The site addressed on the archaeal DNA-directed RNA polymerase subunit Rpo11 posed a mixed chemical problem. A helix bearing charged and aliphatic side chains lay beside a strand with exposed backbone groups, so a nanobody had to cover nonpolar surface while replacing the hydrogen bonds that polar groups would otherwise make to water. All structures and binding effects described here were inferred by computation, not measured.

Target sequence: MKIEVIKSGKDFAEFRMEGDRHTFSNLLKQKLLENSDVEYVSYILDHPTDTGAKFVLKTSGKSPKKVLDDAAKEIEADLDDFDKKVKKALKG

Starting nanobody sequence: QVQLQESGGGLVQAGGSLRLSCAASGNVYSIAKMGWYRQAPGKEREFVASITRNGNTRYADSVKGRFTISRDNAKNTVYLQMNSLKPEDTAVYYCAVLAEEYGYYGPSEYYWGQGTQVTVSS

Folding the sequences together gives this model.
């Protein structure tokens, strides 16, 4: 997965995530939608043959970089929690 | 399309309370964020409060401790409890939602209500 920044500023980022369509992109969008510092987030695939989703992100109070870093950490925590729950459930 | 219906505005004396409601209806997959903005005469529209689907809130500094936002996900309705009202809170209050109109995947879009007047007299 490769990230291409199209535009960025203090409270705004437009970027593309190459190598993903709706798997990680949608997970990221849902995490960002729950962040109270995110004013707006959306992603689209511009063309049917596109291999990467284009994100538009607007924040308030925090930078897009900080908000994206926080979202990545939340996803890591969810994966850790899932691993623990699977081990407990299948322990028998 | 999402339709927004605000209610609960009116005239109240300083120090009083009002509760605003906004019901969202229409053909939409989900409503991710709901919130309130306000616009006083001669001023730009300003953020008041927002709440995510899971209940994460944000408030403008000018209303913290006095206003409380909440939502009922089953009714797609957002509420703003306004306590300790001041003449400076006088404005038209607008409901706003960020909706996933066509599905859980892809784009999101903002929708706005028509506004409800809140007037706080001294």
């Amino acid at each position: 997965m490769k990230i291409e920044v199209i535009k960025s500023g203090k409270d705004f980022a437009e970027f593309r995530m190459e190598g993903d369509r709706h798997t990680f992109s949608n997970l990221l969008k849902q995490k960002l939608l729950e962040n109270s510092d995110v004013e707006y987030v959306s992603y689209i695939l511009d063309h049917p043959t596109d291999t990467g989703a284009k994100f538009v992100l607007k924040t308030s109070g925090k930078s897009p970089k900080k908000v994206l870093d926080d979202a990545a950490k939340e996803i890591e925590a969810d994966l850790d929690d899932f691993d623990k729950k699977v081990k407990k459930a299948l322990k028998g | 399309q999402v339709q927004l219906q605000e209610s609960g505005g009116g005239l109240v004396q300083a120090g009083g309370s009002l509760r605003l409601s906004c019901a969202a209806s229409g053909n939409v997959y989900s409503i991710a964020k709901m919130g309130w903005y306000r616009q006083a005469p001669g001023k730009e529209r300003e953020f008041v409060a927002s709440i995510t689907r899971n209940g994460n809130t944000r408030y403008a500094d000018s209303v913290k401790g006095r206003f409380t936002i909440s939502r009922d996900n089953a009714k797609n309705t957002v509420y703003l409890q306004m306590n300790s009202l001041k003449p400076e809170d006088t404005a038209v209050y607008y409901c706003a939602v960020l909706a996933e109109e066509y599905g859980y995947y892809g784009p999101s879009e903002y929708y706005w209500g028509q506004g409800t007047q809140v007037t706080v007299s001294s």

## Step 1: S108T

In the binder's CDR3, S108 hydrogen-bonded to the backbone of target V41 and, through its own backbone, to Y40 and S42. The change to threonine was predicted to improve binding greatly and entered the working design. T108 made the same bonds, so the contacts did not explain the gain; its β-branch may have favored an extended conformation against the target strand.

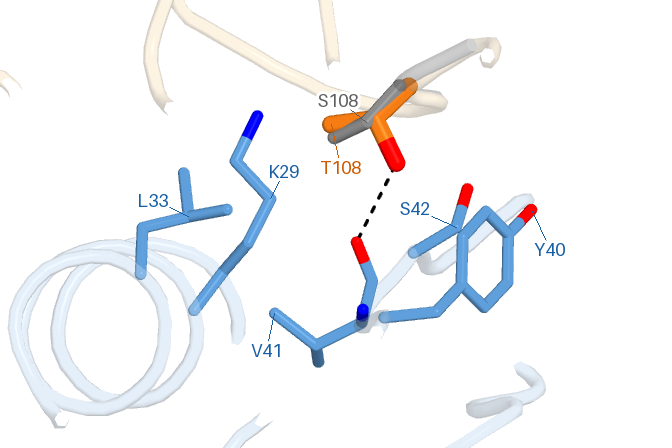
S108T beside target Y40, V41 and S42, with the old side chain gray, the new one orange and the target blue. Each close-up shows one of several predicted models, with close polar atoms joined by dashes; the text counts only contacts that most of the models share.

## Step 2: N54V

N54 in CDR2 lay against the helical target residue E34, bonding to it through both backbone and side chain. Valine was predicted to be deleterious and was not kept. It still touched E34 but made neither bond. Although binder R53 and R58 gained contacts, a nonpolar group probably served the carboxylate less well than an amide.

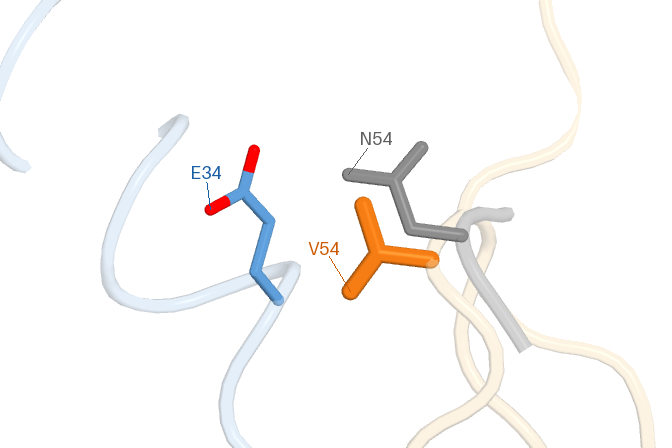
N54V beside target E34.

## Step 3: Y105I and T108S

Y105 in CDR3 rested on target H22 and N26, while T108 held the strand. The pair of changes was predicted to impair binding severely and was discarded. No reliable pose emerged. Undoing step 1 could itself explain the loss, leaving the effect of isoleucine unresolved.

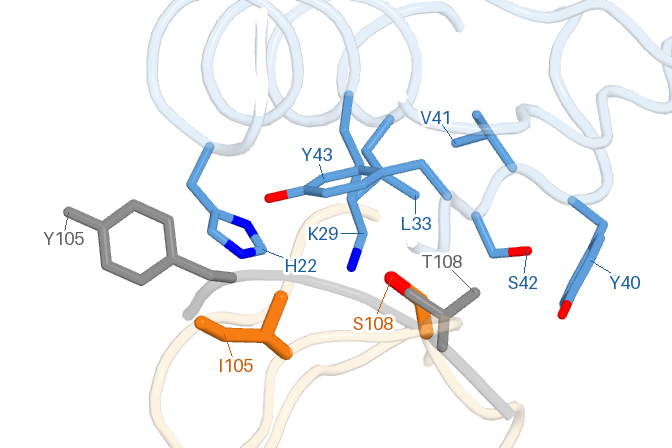
Y105I and T108S with target H22, K29 and Y40 to Y43.

## Step 4: Y104D and Y105D

Binder Y104 lay on target N26 and Q30, with backbone bonds to K29 and Q30, and Y105 covered H22 and N26. Two aspartates here were predicted to be strongly deleterious, and the tyrosines stayed. The complex could not be modelled with confidence; lost aromatic surface and the cost of desolvating adjacent charges were both plausible causes.

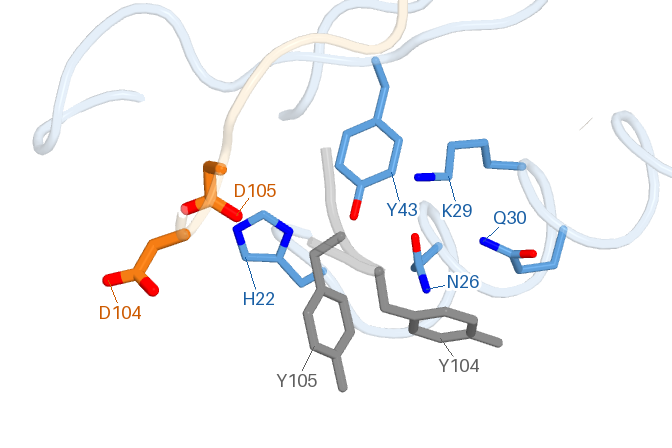
Y104D and Y105D laid onto the earlier pose, near target H22, N26, K29 and Q30.

## Step 5: R53Y

R53 in CDR2 only grazed target Q30 and E34. Tyrosine was predicted to be neutral, and arginine was retained. Y53 bonded to E34 through its backbone, while in CDR3 G106 gained bonds to the strand and Y104 lost several helix contacts. These shifts may have offset one another.

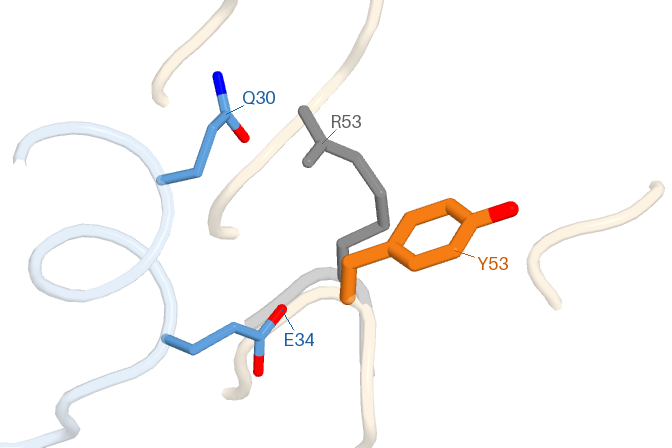
R53Y beside target Q30 and E34.

## Step 6: P107L and T108S

P107 in CDR3 made marginal contact with target S42 and Y43, next to the strand-bound T108. Predicted to impair binding, the combined change was dropped. L107 reached target I44, whereas S108 lacked the bond to V41 and formed one to K29. Losing threonine probably contributed, and the effect of leucine could not be separated from it.

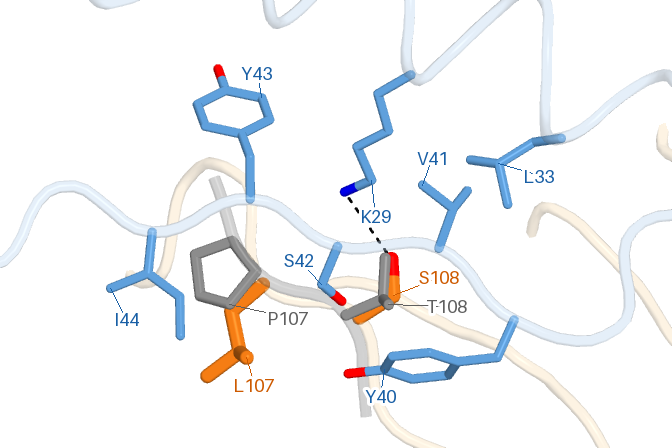
P107L and T108S with target K29 and Y40 to I44.

## Step 7: Y104Q

Binder Y104, which contacted N26, K29 and Q30 on the target helix, became glutamine. The change was predicted to be neutral and was not adopted. Q104 had no persistent contact with the target, suggesting that the ring and its interactions were dispensable.

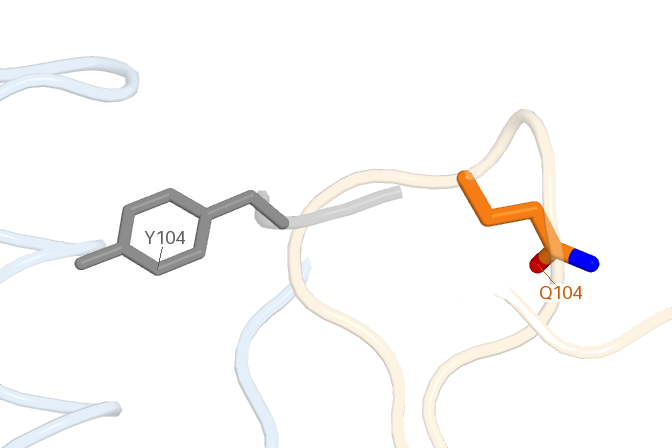
Y104Q, with the old binder laid onto the new pose and no target residue near enough to draw.

## Step 8: R53H and N54Y

In CDR2, R53 sat at the fringe of the interface and N54 bonded to target E34. Together, histidine and tyrosine were predicted to be highly deleterious, and neither was kept. The binding mode was uncertain. Loss of the N54 amide would fit step 2, although histidine might also have contributed.

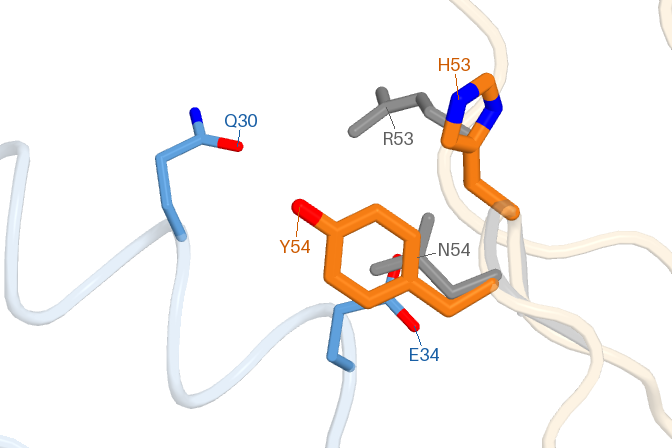
R53H and N54Y laid onto the earlier pose, near target Q30 and E34.

## Step 9: K33T and Y105L

K33 in CDR1 donated hydrogen bonds to the target's loop backbone at N35 and V38, while Y105 lay against H22 and N26. This variant was predicted to impair binding greatly and was set aside. It had no dependable pose. Threonine was probably too short to reach the loop and leucine lacked a flat ring, but their effects were not separable.

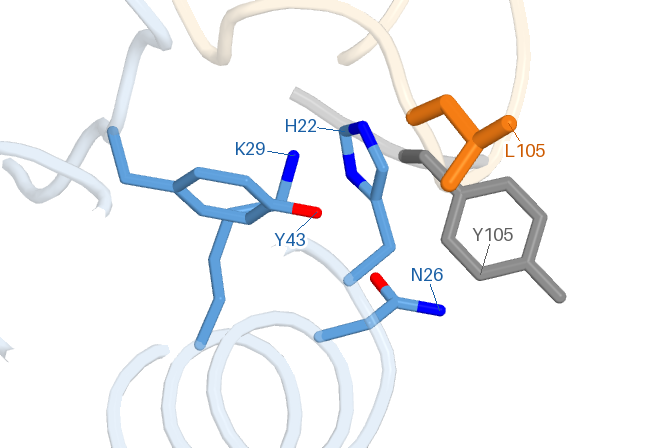
Y105L with target H22, N26, K29 and Y43.

## Step 10: T52N

T52 in CDR2 both touched and hydrogen-bonded to target E34. Asparagine was predicted to be strongly deleterious, so threonine remained. New contacts could not be assigned reliably. Since both residues can donate a hydrogen bond, the position appeared to depend on shape and reach as well as polarity.

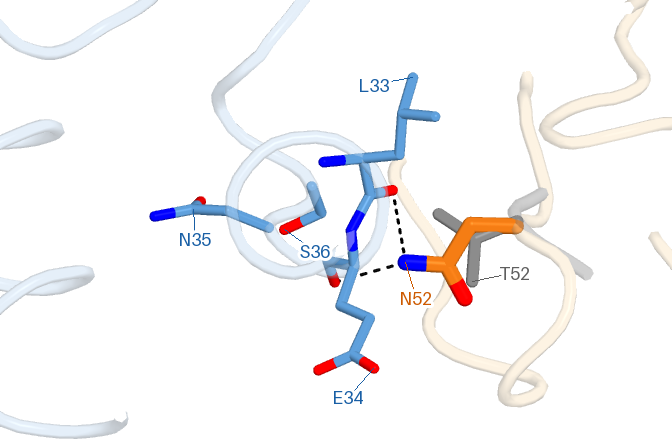
T52N beside target L33 to S36.

## Step 11: L98F

Near the start of CDR3, L98 rested against target Y40. Phenylalanine was predicted to impair binding severely and was rejected. No convincing complex was obtained; the larger, rigid ring may not have fitted the space beside Y40.

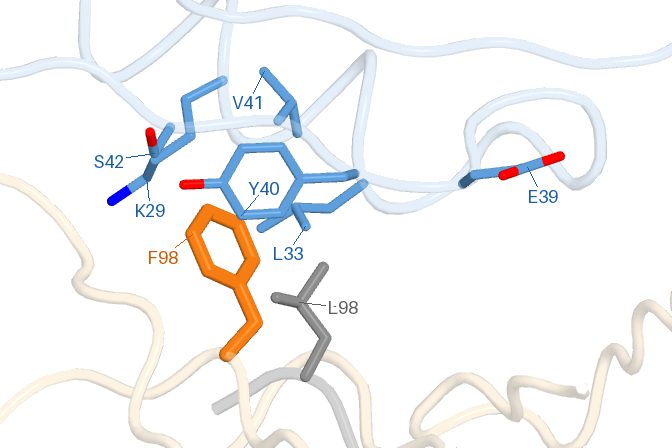
L98F with target L33, E39 and Y40.

## Step 12: Y104V and T108A

Binder Y104 met the target helix, and T108 bonded along the strand from Y40 to S42. The two changes were predicted to be highly deleterious and were not carried forward. The pose was unresolved. Given the tolerance for glutamine at 104, loss of the threonine hydroxyl and branch seemed the likelier cause, though valine was never tested alone.

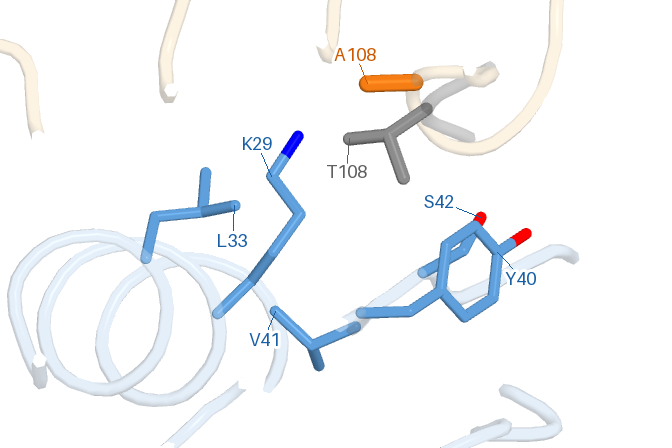
T108A laid onto the earlier pose, near target Y40, V41 and S42.

## Step 13: A32Y and T57S

A32 in CDR1 sat against target L33, whereas T57 in CDR2 scarcely reached S36. This pair was predicted to impair binding greatly, leaving the working design unchanged. The nanobody could not be placed with confidence. Tyrosine may have crowded the helix, but a contribution from serine could not be excluded.

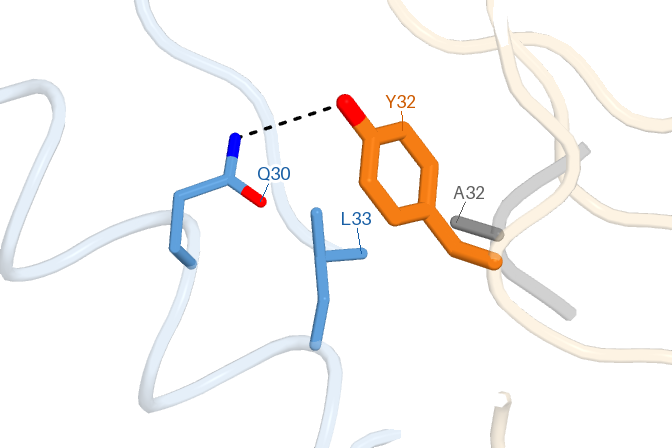
A32Y beside target Q30 and L33.

## Step 14: N56Q and L98F

N56 in CDR2 bonded to both the backbone and side chain of target E34, and L98 contacted Y40. The combination was predicted to be strongly deleterious and was discarded. It yielded no trustworthy pose. Because L98F alone had been very costly, little could be inferred about glutamine.

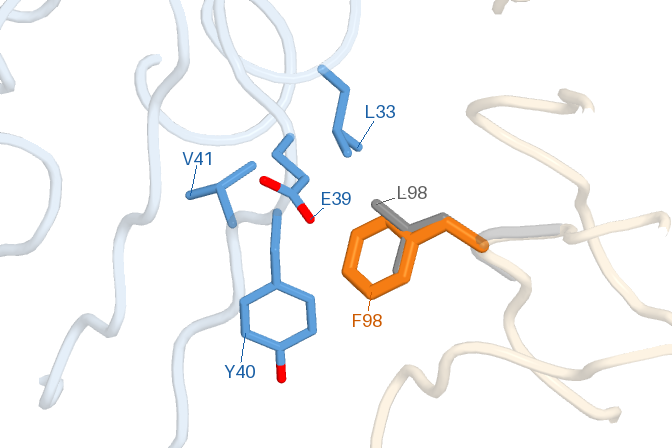
L98F laid onto the earlier pose, near target L33, E39 and Y40.

## Step 15: V28T and P107M

V28 in CDR1 had no lasting target contact, and P107 only brushed target S42 and Y43. The changes were predicted to be beneficial, and both joined the working design. T28 remained without a steady partner, while M107 settled against target I44. Binder G106 gained a backbone pairing with Y43, T108 a further bond to S42 and E100 a contact with L33, as Y104 lost helix contacts. A flexible nonpolar side chain may have seated CDR3 better along the strand, although neither change was tested alone.

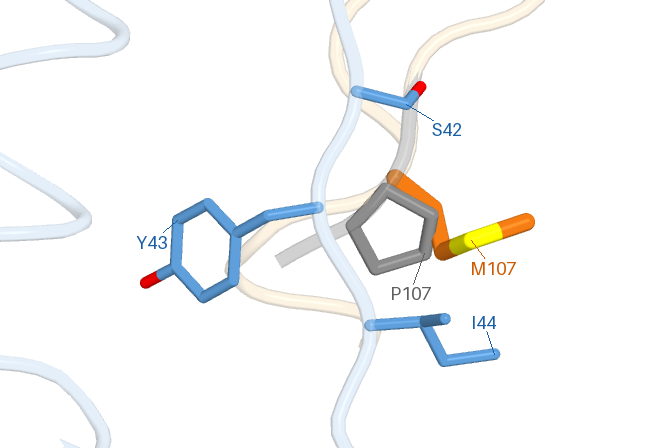
P107M beside target S42, Y43 and I44.

## Step 16: L98I

Binder L98, still against target Y40, was exchanged for its isomer. Isoleucine was predicted to impair binding severely, and leucine was retained. I98 lost the Y40 contact and only skimmed target L33 and E39. Taken with L98F, this suggested that the position required leucine's particular shape, beyond simple hydrophobicity.

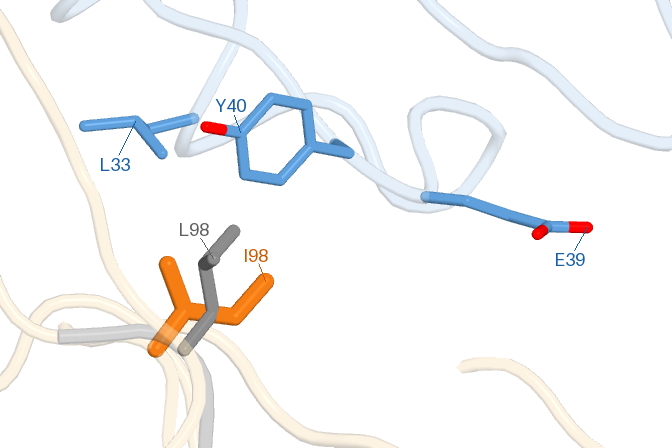
L98I with target L33, E39 and Y40.

## The resulting design

The best design carried V28T, P107M and S108T, which together were predicted to improve binding greatly over the start. Its interface was modelled with moderate confidence.

Final nanobody sequence: QVQLQESGGGLVQAGGSLRLSCAASGNTYSIAKMGWYRQAPGKEREFVASITRNGNTRYADSVKGRFTISRDNAKNTVYLQMNSLKPEDTAVYYCAVLAEEYGYYGMTEYYWGQGTQVTVSS

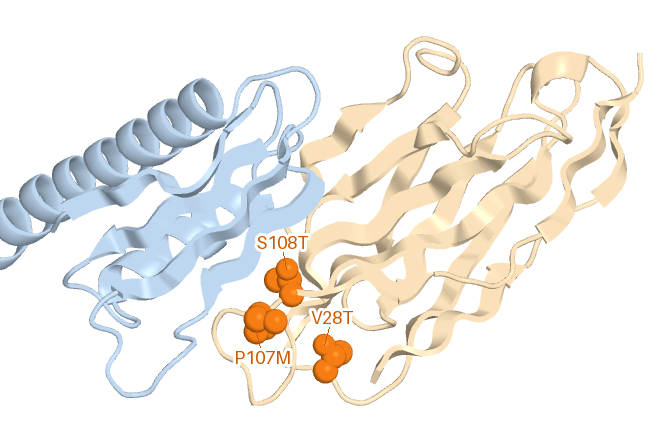
The final complex, with the target pale blue, the binder pale orange and side chains that differ from the start as orange spheres.

Along the target strand, the predictions favored a CDR3 that hydrogen-bonded through G106, T108 and Y110. Threonine at 108 and leucine at 98, against target Y40, had the clearest support; a flexible nonpolar residue at 107, reaching target I44, was supported only within a paired change. Around target E34, they favored the compact hydrogen-bond donors T52 and N54, accompanied by N56. The best design also kept the small A32 against target L33, the long K33 reaching the loop backbone, the acidic E100 paired with K29 and the aromatic Y105 on H22, though none of these was varied alone.

Binder positions 53 and 104 each tolerated a substitution. The predictions argued against a ring or β-branch at 98, serine at 108, asparagine at 52 and a nonpolar residue at 54, and, less directly, against bulk at 32 or paired acids at 104 and 105.